# Tuning a helical minibinder against IraM

The starting design is a 90-residue helical minibinder that lies across several strands and a helix of the anti-adapter protein IraM from Phytobacter massiliensis. Nothing here has been measured: the structures and the effects on binding are all computed.

Target sequence: MQLEVLQNLVCPQTKCGFALAISANNFKLIFCYEGPYFLQPGDTLCTAQFGLVVNGKISSLAIIHIFPHSIAFWSLLRDKLACPGNREPFSGECALFHMCQLEICPWIGKSK

Starting binder: GESAREIFRRMLRFVKRNPGVKDPIELFMRFIQEEMPEAQDDPYVALKLMSVSLGYLEYRASGGDEKAARKMVKEGLKVHERFMKLLRNQ

Predicted complex (target, then binder):
């Protein structure tokens, strides 16, 4: 099944991502996943029996949980997850940078 | 409301009725659409489906081991309770 990522949220405490994705027939799912990188808006997902293909390449991302889309649930995740980048775009400094468990910040880019 | 265990039993019946769908993510999406449409409007139902998805993925990976899958639903319920505490601890 093919989906497009619309948004992503980051949980630094668990190193998980939450991707809101839409299928070709306009159904929205939320994927909780982990791995060496975070999905970004515009990424193409292809789900298969044994894995996740991202932008035409086999990925090392593991799907942990699947949720139906709910505006209320997505808003709750955005507001409650500890990463400030989830709620507003920022560049430069993050006040939580030194306490953040992520090695590479998906919002600041490759500055590590 | 319906417990995660009851939802999981419904999911297993749905899996057995749809043997031609090989993609586990597609089948889970169809289950939500056809059997659990209220999950789109209720974040607590969505969280119950978190534990169900763990059991379902284990069921598929194990080749139909319902005992292993029910164990994973129980583990997902522990994750659900911790996640609910994080969301309420504001």
């Amino acid at each position: 099944m093919q989906l497009e990522v619309l948004q992503n949220l980051v949980c630094p405490q668990t190193k998980c991502g939450f991707a809101l994705a839409i299928s070709a027939n306009n159904f929205k799912l939320i994927f909780c996943y982990e791995g060496p990188y975070f999905l970004q808006p515009g990424d193409t997902l292809c789900t298969a029996q044994f894995g996740l293909v991202v932008n035409g390449k086999i990925s090392s991302l593991a799907i942990i949980h699947i949720f139906p889309h709910s505006i209320a649930f997505w808003s709750l995740l955005r507001d409650k997850l500890a990463c400030p980048g989830n709620r507003e775009p920022f560049s430069g400094e993050c006040a939580l940078f030194h306490m953040c468990q992520l090695e590479i910040c998906p919002w600041i880019g490759k500055s590590k | 409301g319906e417990s995660a265990r009851e939802i999981f039993r419904r999911m297993l019946r749905f899996v057995k009725r749809n043997p031609g769908v090989k993609d586990p993510i597609e089948l889970f999406m169809r289950f939500i659409q056809e059997e659990m449409p209220e999950a789109q409007d209720d974040p607590y139902v969505a969280l119950k489906l978190m534990s169900v998805s763990l059991g379902y993925l284990e069921y598929r990976a194990s080749g139909g081991d319902e005992k292993a899958a029910r164990k994973m639903v129980k583990e997902g319920l522990k994750v659900h309770e911790r996640f609910m505490k994080l969301l309420r601890n504001q």

The binder's helix 2 covers a mostly hydrophobic patch around target Met1, Phe27, Phe31 and Ile66. Helix 4 follows the target strand from His65 to Pro68, and helix 5 meets the target helix at Phe73, Leu76, Leu77 and Lys80. Each trial mutates the running best, and mutations carry forward only when they improve on it.

## Helices 2 and 4 on the target strands

Trial 1 is Met29Ala/Leu77Ile. Binder Met29, in helix 2, rests on target Met1, Phe27 and Leu29, while binder Leu77, in helix 5, has no lasting contact. Per the model, the pair probably does not alter affinity, so the starting design stays. Ala29 reaches the same residues, which suggests the long methionine is dispensable in this setting.

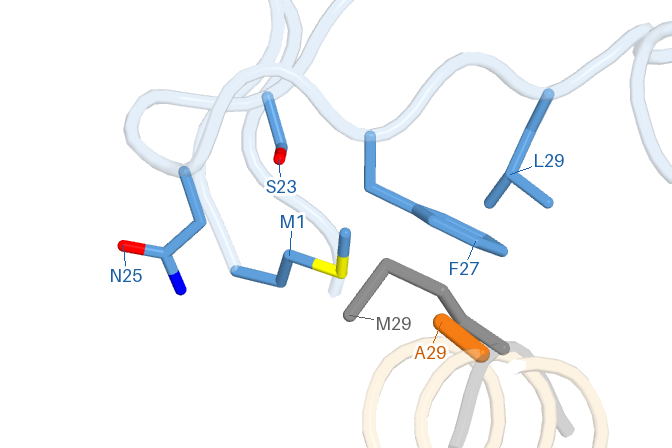
Met29Ala near target Met1, Phe27 and Leu29, with the old side chain gray, the new one orange and target residues blue. Throughout, dashed lines are the polar contacts of just the one model drawn; a bond that most other predictions lack is treated as absent in the text.

Trial 2 is Pro24Leu/Met50Gln. Binder Pro24, in helix 2, touches target Gln49, and Met50, in helix 4, lies against target His65 and Phe67. Here's my read on the prediction: probably a loss in affinity. The binder no longer settles into a reliable position. Losing a rigid proline or making a greasy contact polar could each be responsible.

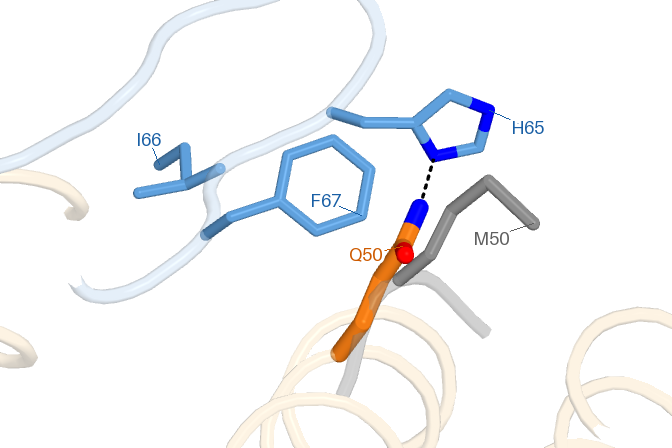
Met50Gln beside target His65, Ile66 and Phe67.

Trial 3 is Leu54Arg, at a helix 4 position that contacts target His65. Introducing it greatly increases predicted affinity, and this becomes the running best. Arg54 still lies on His65, but binder Ser53 now meets target His65 and Ile66, and binder Leu57 meets target Ile64. Arginine offers a long nonpolar stem with a tip that is comfortable in water, which may let the helix seat more closely along the strand.

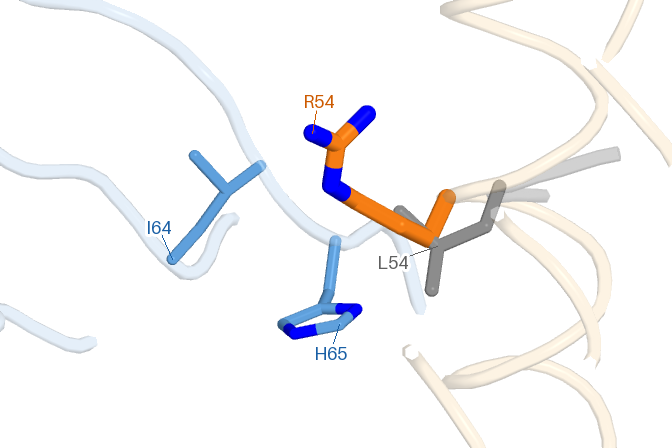
Leu54Arg beside target Ile64 and His65.

## The rim and the C-terminal tail

Trial 4 is Arg60Tyr/Leu86Phe. Binder Arg60, in helix 4, has no regular partner, and Leu86, in helix 5, touches target Gln13. This variant is one to drop, as it is predicted to bind worse. Tyr60 hydrogen-bonds to target Gln49 and Phe86 reaches target Cys11 as well as Gln13, but binder Lys22 loses Gln49 and binder Leu57 loses target Ile64. The new contacts may come at the expense of better ones.

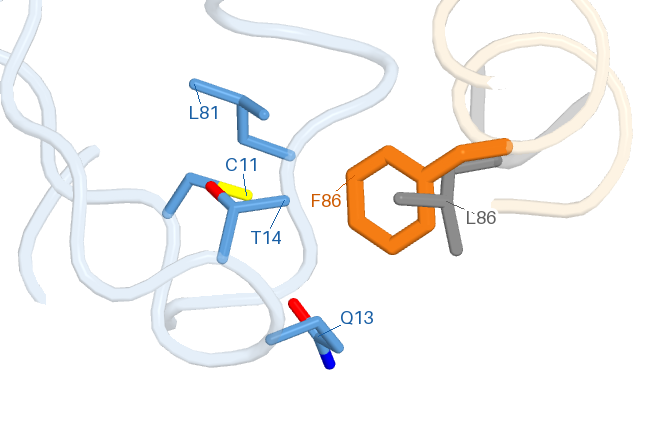
Leu86Phe among target Cys11, Gln13, Thr14 and Leu81.

Trial 5, Gln90Asn, shortens the binder's terminal residue, which leans on target Lys80 and Leu81. With it in place, the modelled binder plausibly binds about the same, so Gln90 stays. Asn90 hydrogen-bonds to Lys80, apparently an even trade for the lost packing.

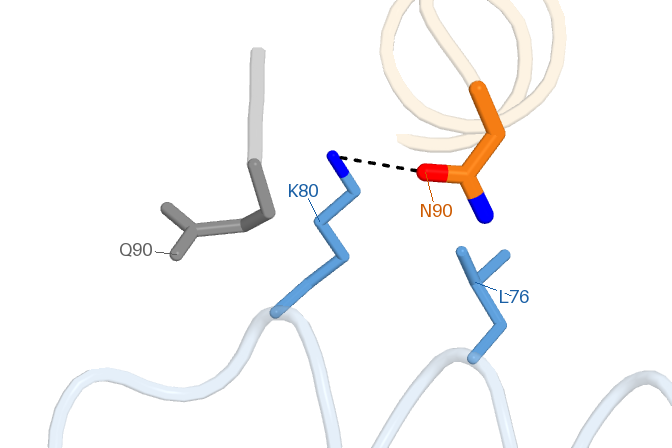
Gln90Asn near target Leu76 and Lys80, with the old binder overlaid on the new pose.

## The hydrophobic patch under helix 2

Trial 6 is Ile25Leu. Binder Ile25 nestles among target Met1, Phe31, Thr47, Ile63 and Ile66. Per the model, this mutation probably lowers affinity a great deal. Leu25 exchanges Phe31 for target Leu29, and the binder's preceding loop loses its packing on target Ala48 and Gln49. The side chains are the same size, so the pocket likely favors isoleucine's branch close to the backbone.

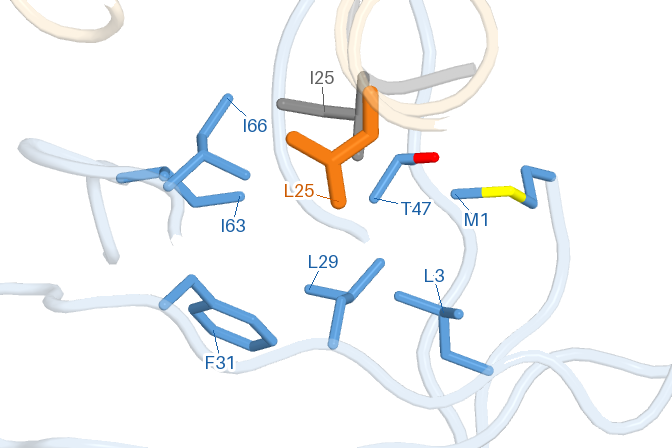
Ile25Leu among target Met1, Leu29, Phe31, Thr47, Ile63 and Ile66.

Trial 7 is Met29Ala/Ala46Lys. Binder Met29 covers target Met1, Phe27 and Leu29, and Ala46, in helix 4, sits against target Pro68. My read: probably a large loss in predicted affinity. Ala29 keeps only Phe27, and Lys46 merely grazes the target from Phe67 to Ser70. Since Met29Ala is tolerated in trial 1, I suspect the lysine or the combination, though the background differs too.

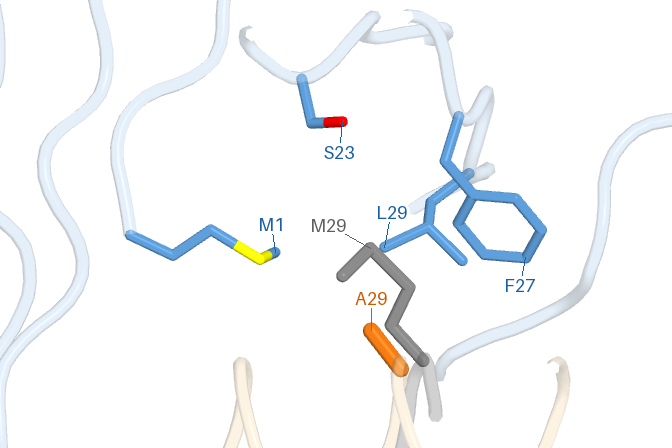
Met29Ala near target Met1, Ser23, Phe27 and Leu29.

## From the His65 strand to the target helix

Trial 8 is Met50Tyr. Binder Met50 lies over target His65 and Phe67, and its backbone hydrogen-bonds to His65. Introducing the tyrosine decreases computed affinity. Tyr50 keeps those contacts and adds a hydrogen bond to His65, yet binder Ser53 loses touch with that histidine. A flexible, nonpolar side chain may fit here better than a stiff ring.

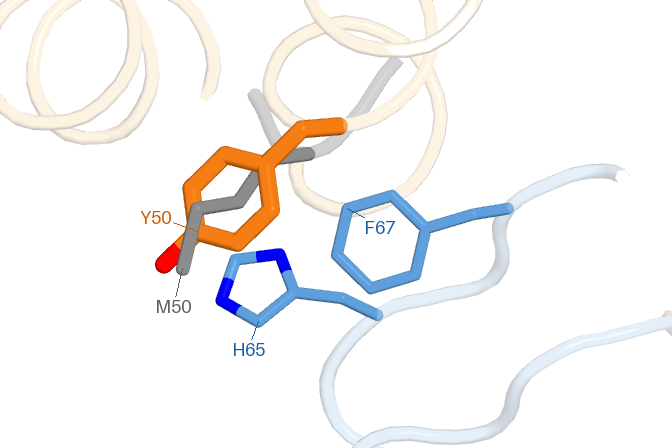
Met50Tyr against target His65 and Phe67.

Trial 9 is Phe83Met, in helix 5, where the ring touches target Phe18 in the running best. The variant shows no predicted gain or loss and is not kept. Met83 contacts target Phe73 instead, so this part of the binder seems able to use either hydrophobic partner.

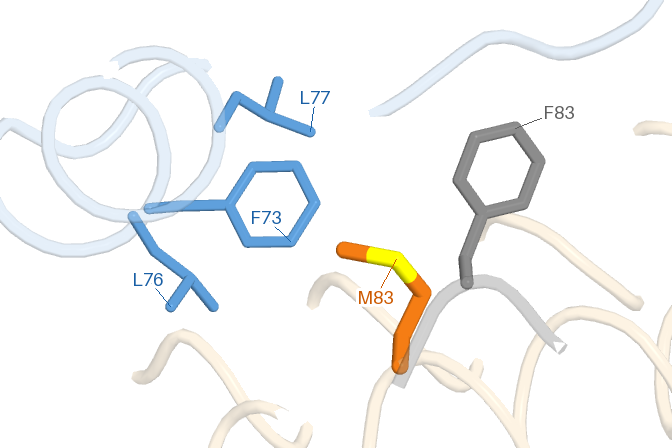
Phe83Met near target Phe73, Leu76 and Leu77, with the old binder overlaid on the new pose.

Trial 10, Phe28Gly, removes a helix 2 ring that rests on target Ile66. With glycine in place, the modelled binder plausibly binds far worse. No dependable docking emerges. Glycine leaves a cavity and favors helices poorly, so both the interface and the binder's fold may suffer.

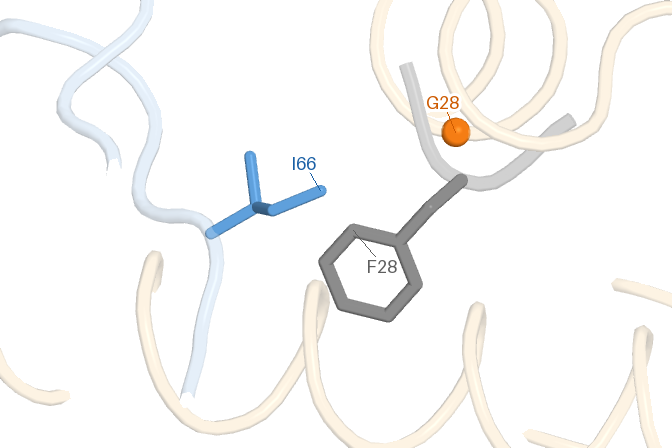
Phe28Gly beside target Ile66.

Trial 11 is Gln40Leu/Pro43Leu. Binder Gln40, in helix 3, touches target Phe27, and Pro43, in helix 4, touches target Ala72 and Phe73. Per the model, the pair probably boosts affinity, and both join Leu54Arg in the running best. Leu40 spans target Phe27 and Pro68, while Leu43 stays on Phe73. Leucine likely suits these nonpolar rings, but neither mutation can be credited alone.

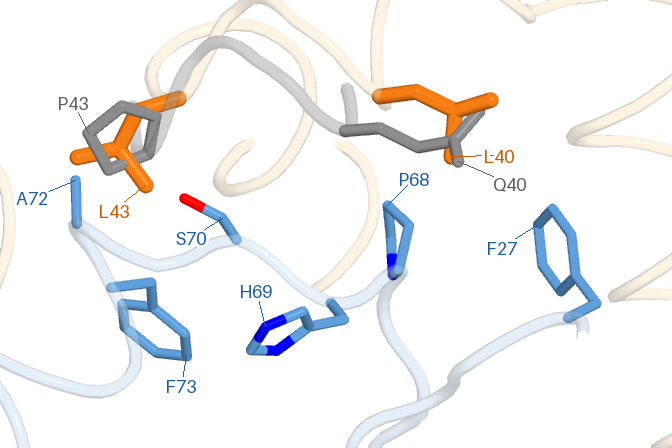
Gln40Leu/Pro43Leu near target Phe27, Pro68, Ala72 and Phe73.

Trial 12 is Phe28Tyr/Leu86Phe. Binder Phe28 sits on target Ile66, and Leu86 now contacts target Lys80. Here's my read on the modelling: probably a steep loss in affinity. Both contacts survive, and Tyr28 hydrogen-bonds to the Ile66 backbone, but packing on target Ala48, Gln49 and Ile64 thins out. Making room for the hydroxyl may shift the binder, although Leu86Phe, also present in trial 4, could share the blame.

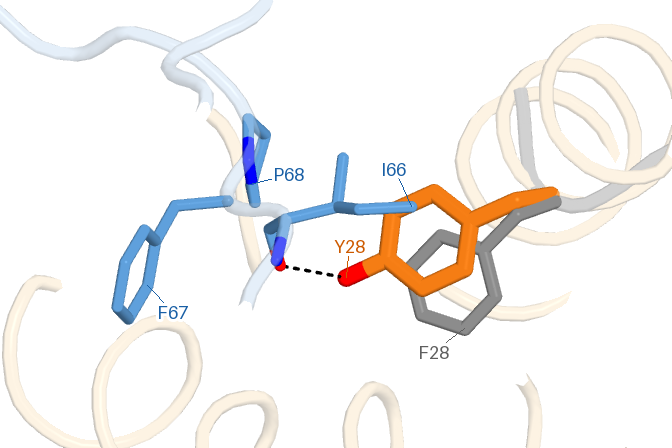
Phe28Tyr beside target Ile66, Phe67 and Pro68.

Trial 13 is Lys22Leu/Ala46Lys. Binder Lys22, in the loop before helix 2, touches target Gln49, and Ala46 faces target Pro68. Introducing both leaves predicted affinity essentially unchanged, so neither is kept. Leu22 holds on to Gln49, while Lys46 hydrogen-bonds to the Pro68 backbone and takes over binder Leu47's contact with target Phe73. Compared with trial 7, this suggests that lysine's fit at position 46 depends on its surroundings.

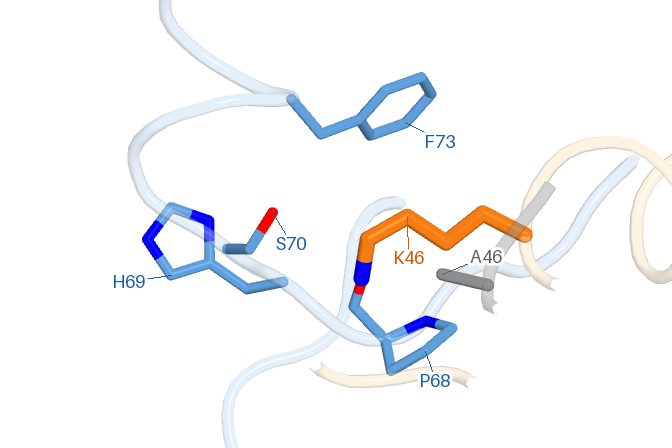
Ala46Lys near target Pro68, His69, Ser70 and Phe73.

## Around target Gln49, Ile63 and Ile66

Trial 14 is Ile25Leu/Leu40Tyr. Binder Ile25 fills the pocket that includes target Met1 and Phe31, and Leu40 bridges target Phe27 and Pro68. This variant gets dropped, with much weaker binding expected. Leu25 loses Met1 and Phe31, and Tyr40 loses Phe27. Ile25Leu is costly by itself in trial 6, so the tyrosine's share is unclear.

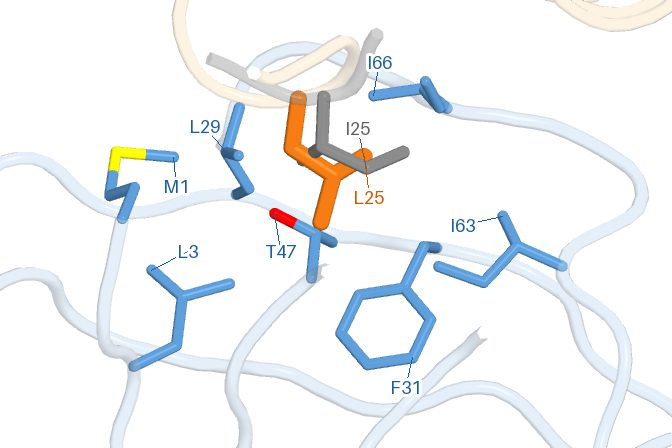
Ile25Leu surrounded by target Met1, Phe31, Thr47, Ile63 and Ile66.

Trial 15 is Leu57Met/Leu87Val. Binder Leu57, in helix 4, contacts target Ile63, Ile64 and Ile66, and Leu87, in helix 5, meets target Leu76. With both in place, the binder plausibly binds worse in the model. Met57 retains only Ile66, and Val87 hardly reaches Leu76. Leucine's branching may matter at the first site and its length at the second.

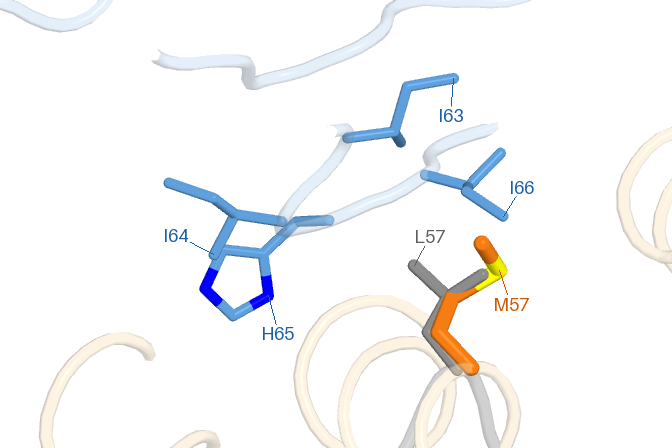
Leu57Met along target Ile63, Ile64, His65 and Ile66.

Trial 16 is Lys22Met, at the binder's loop contact with target Gln49. Per the model, it probably makes no real difference to affinity, and Lys22 stays. Met22 makes the same contact, so the positive charge appears unnecessary.

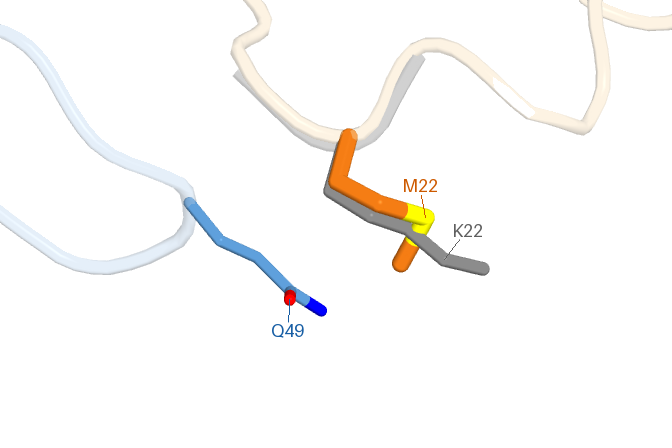
Lys22Met beside target Gln49.

Trial 17 is Lys22Glu/Ser53Gly. Binder Lys22 leans on target Gln49, while Ser53, in helix 4, touches target Ile66 and hydrogen-bonds to its backbone. My read: probably a large loss in computed affinity. Glu22 only brushes Gln49, Gly53 makes no lasting contact, and binder Met50 loses its backbone hydrogen bond to target His65. Removing the serine likely loosens helix 4 from the strand, though the glutamate may contribute.

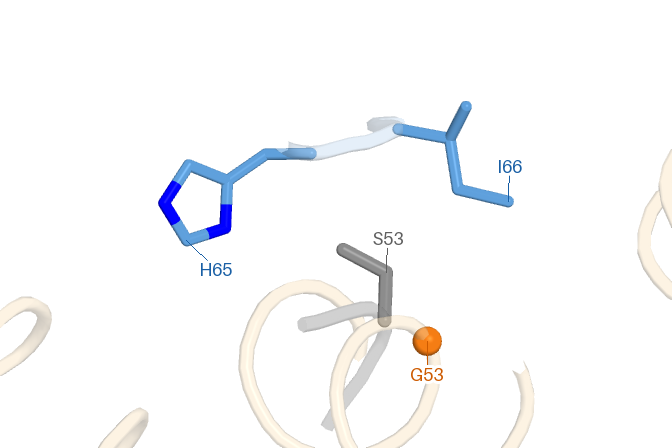
Ser53Gly beside target His65 and Ile66.

## The whole interface

The best design overall is the one from trial 11, carrying Gln40Leu/Pro43Leu/Leu54Arg. It is predicted to bind far better than the start, and its interface is modelled with confidence.

Final binder: GESAREIFRRMLRFVKRNPGVKDPIELFMRFIQEEMPEALDDLYVALKLMSVSRGYLEYRASGGDEKAARKMVKEGLKVHERFMKLLRNQ

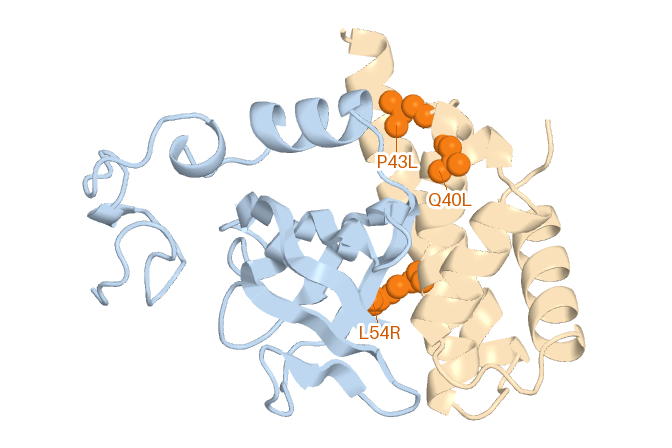
The final complex, with the target pale blue, the binder pale orange and the side chains of Gln40Leu/Pro43Leu/Leu54Arg as orange spheres.

The predictions favor a closely fitted hydrophobic center around target Ile66: isoleucine at binder position 25, phenylalanine at 28 and probably leucine at 57. Along the target's His65 strand they favor flexible Met50, a small hydrogen-bonding residue such as Ser53, and Arg54, the clearest single gain. Leucines at 40 and 43, tested only together, suit target Phe27, Pro68 and Phe73. Binder positions 22, 83 and 90 accept some substitutions without benefit.

The predictions disfavor leucine at 25, glycine at 28 and tyrosine at 50. On the weaker evidence of paired mutations, they also disfavor glycine at 53, tyrosine at 28 and phenylalanine at 86. Be wary of adding bulk for an extra hydrogen bond, because on this target the modelled gain tends to come with lost packing elsewhere.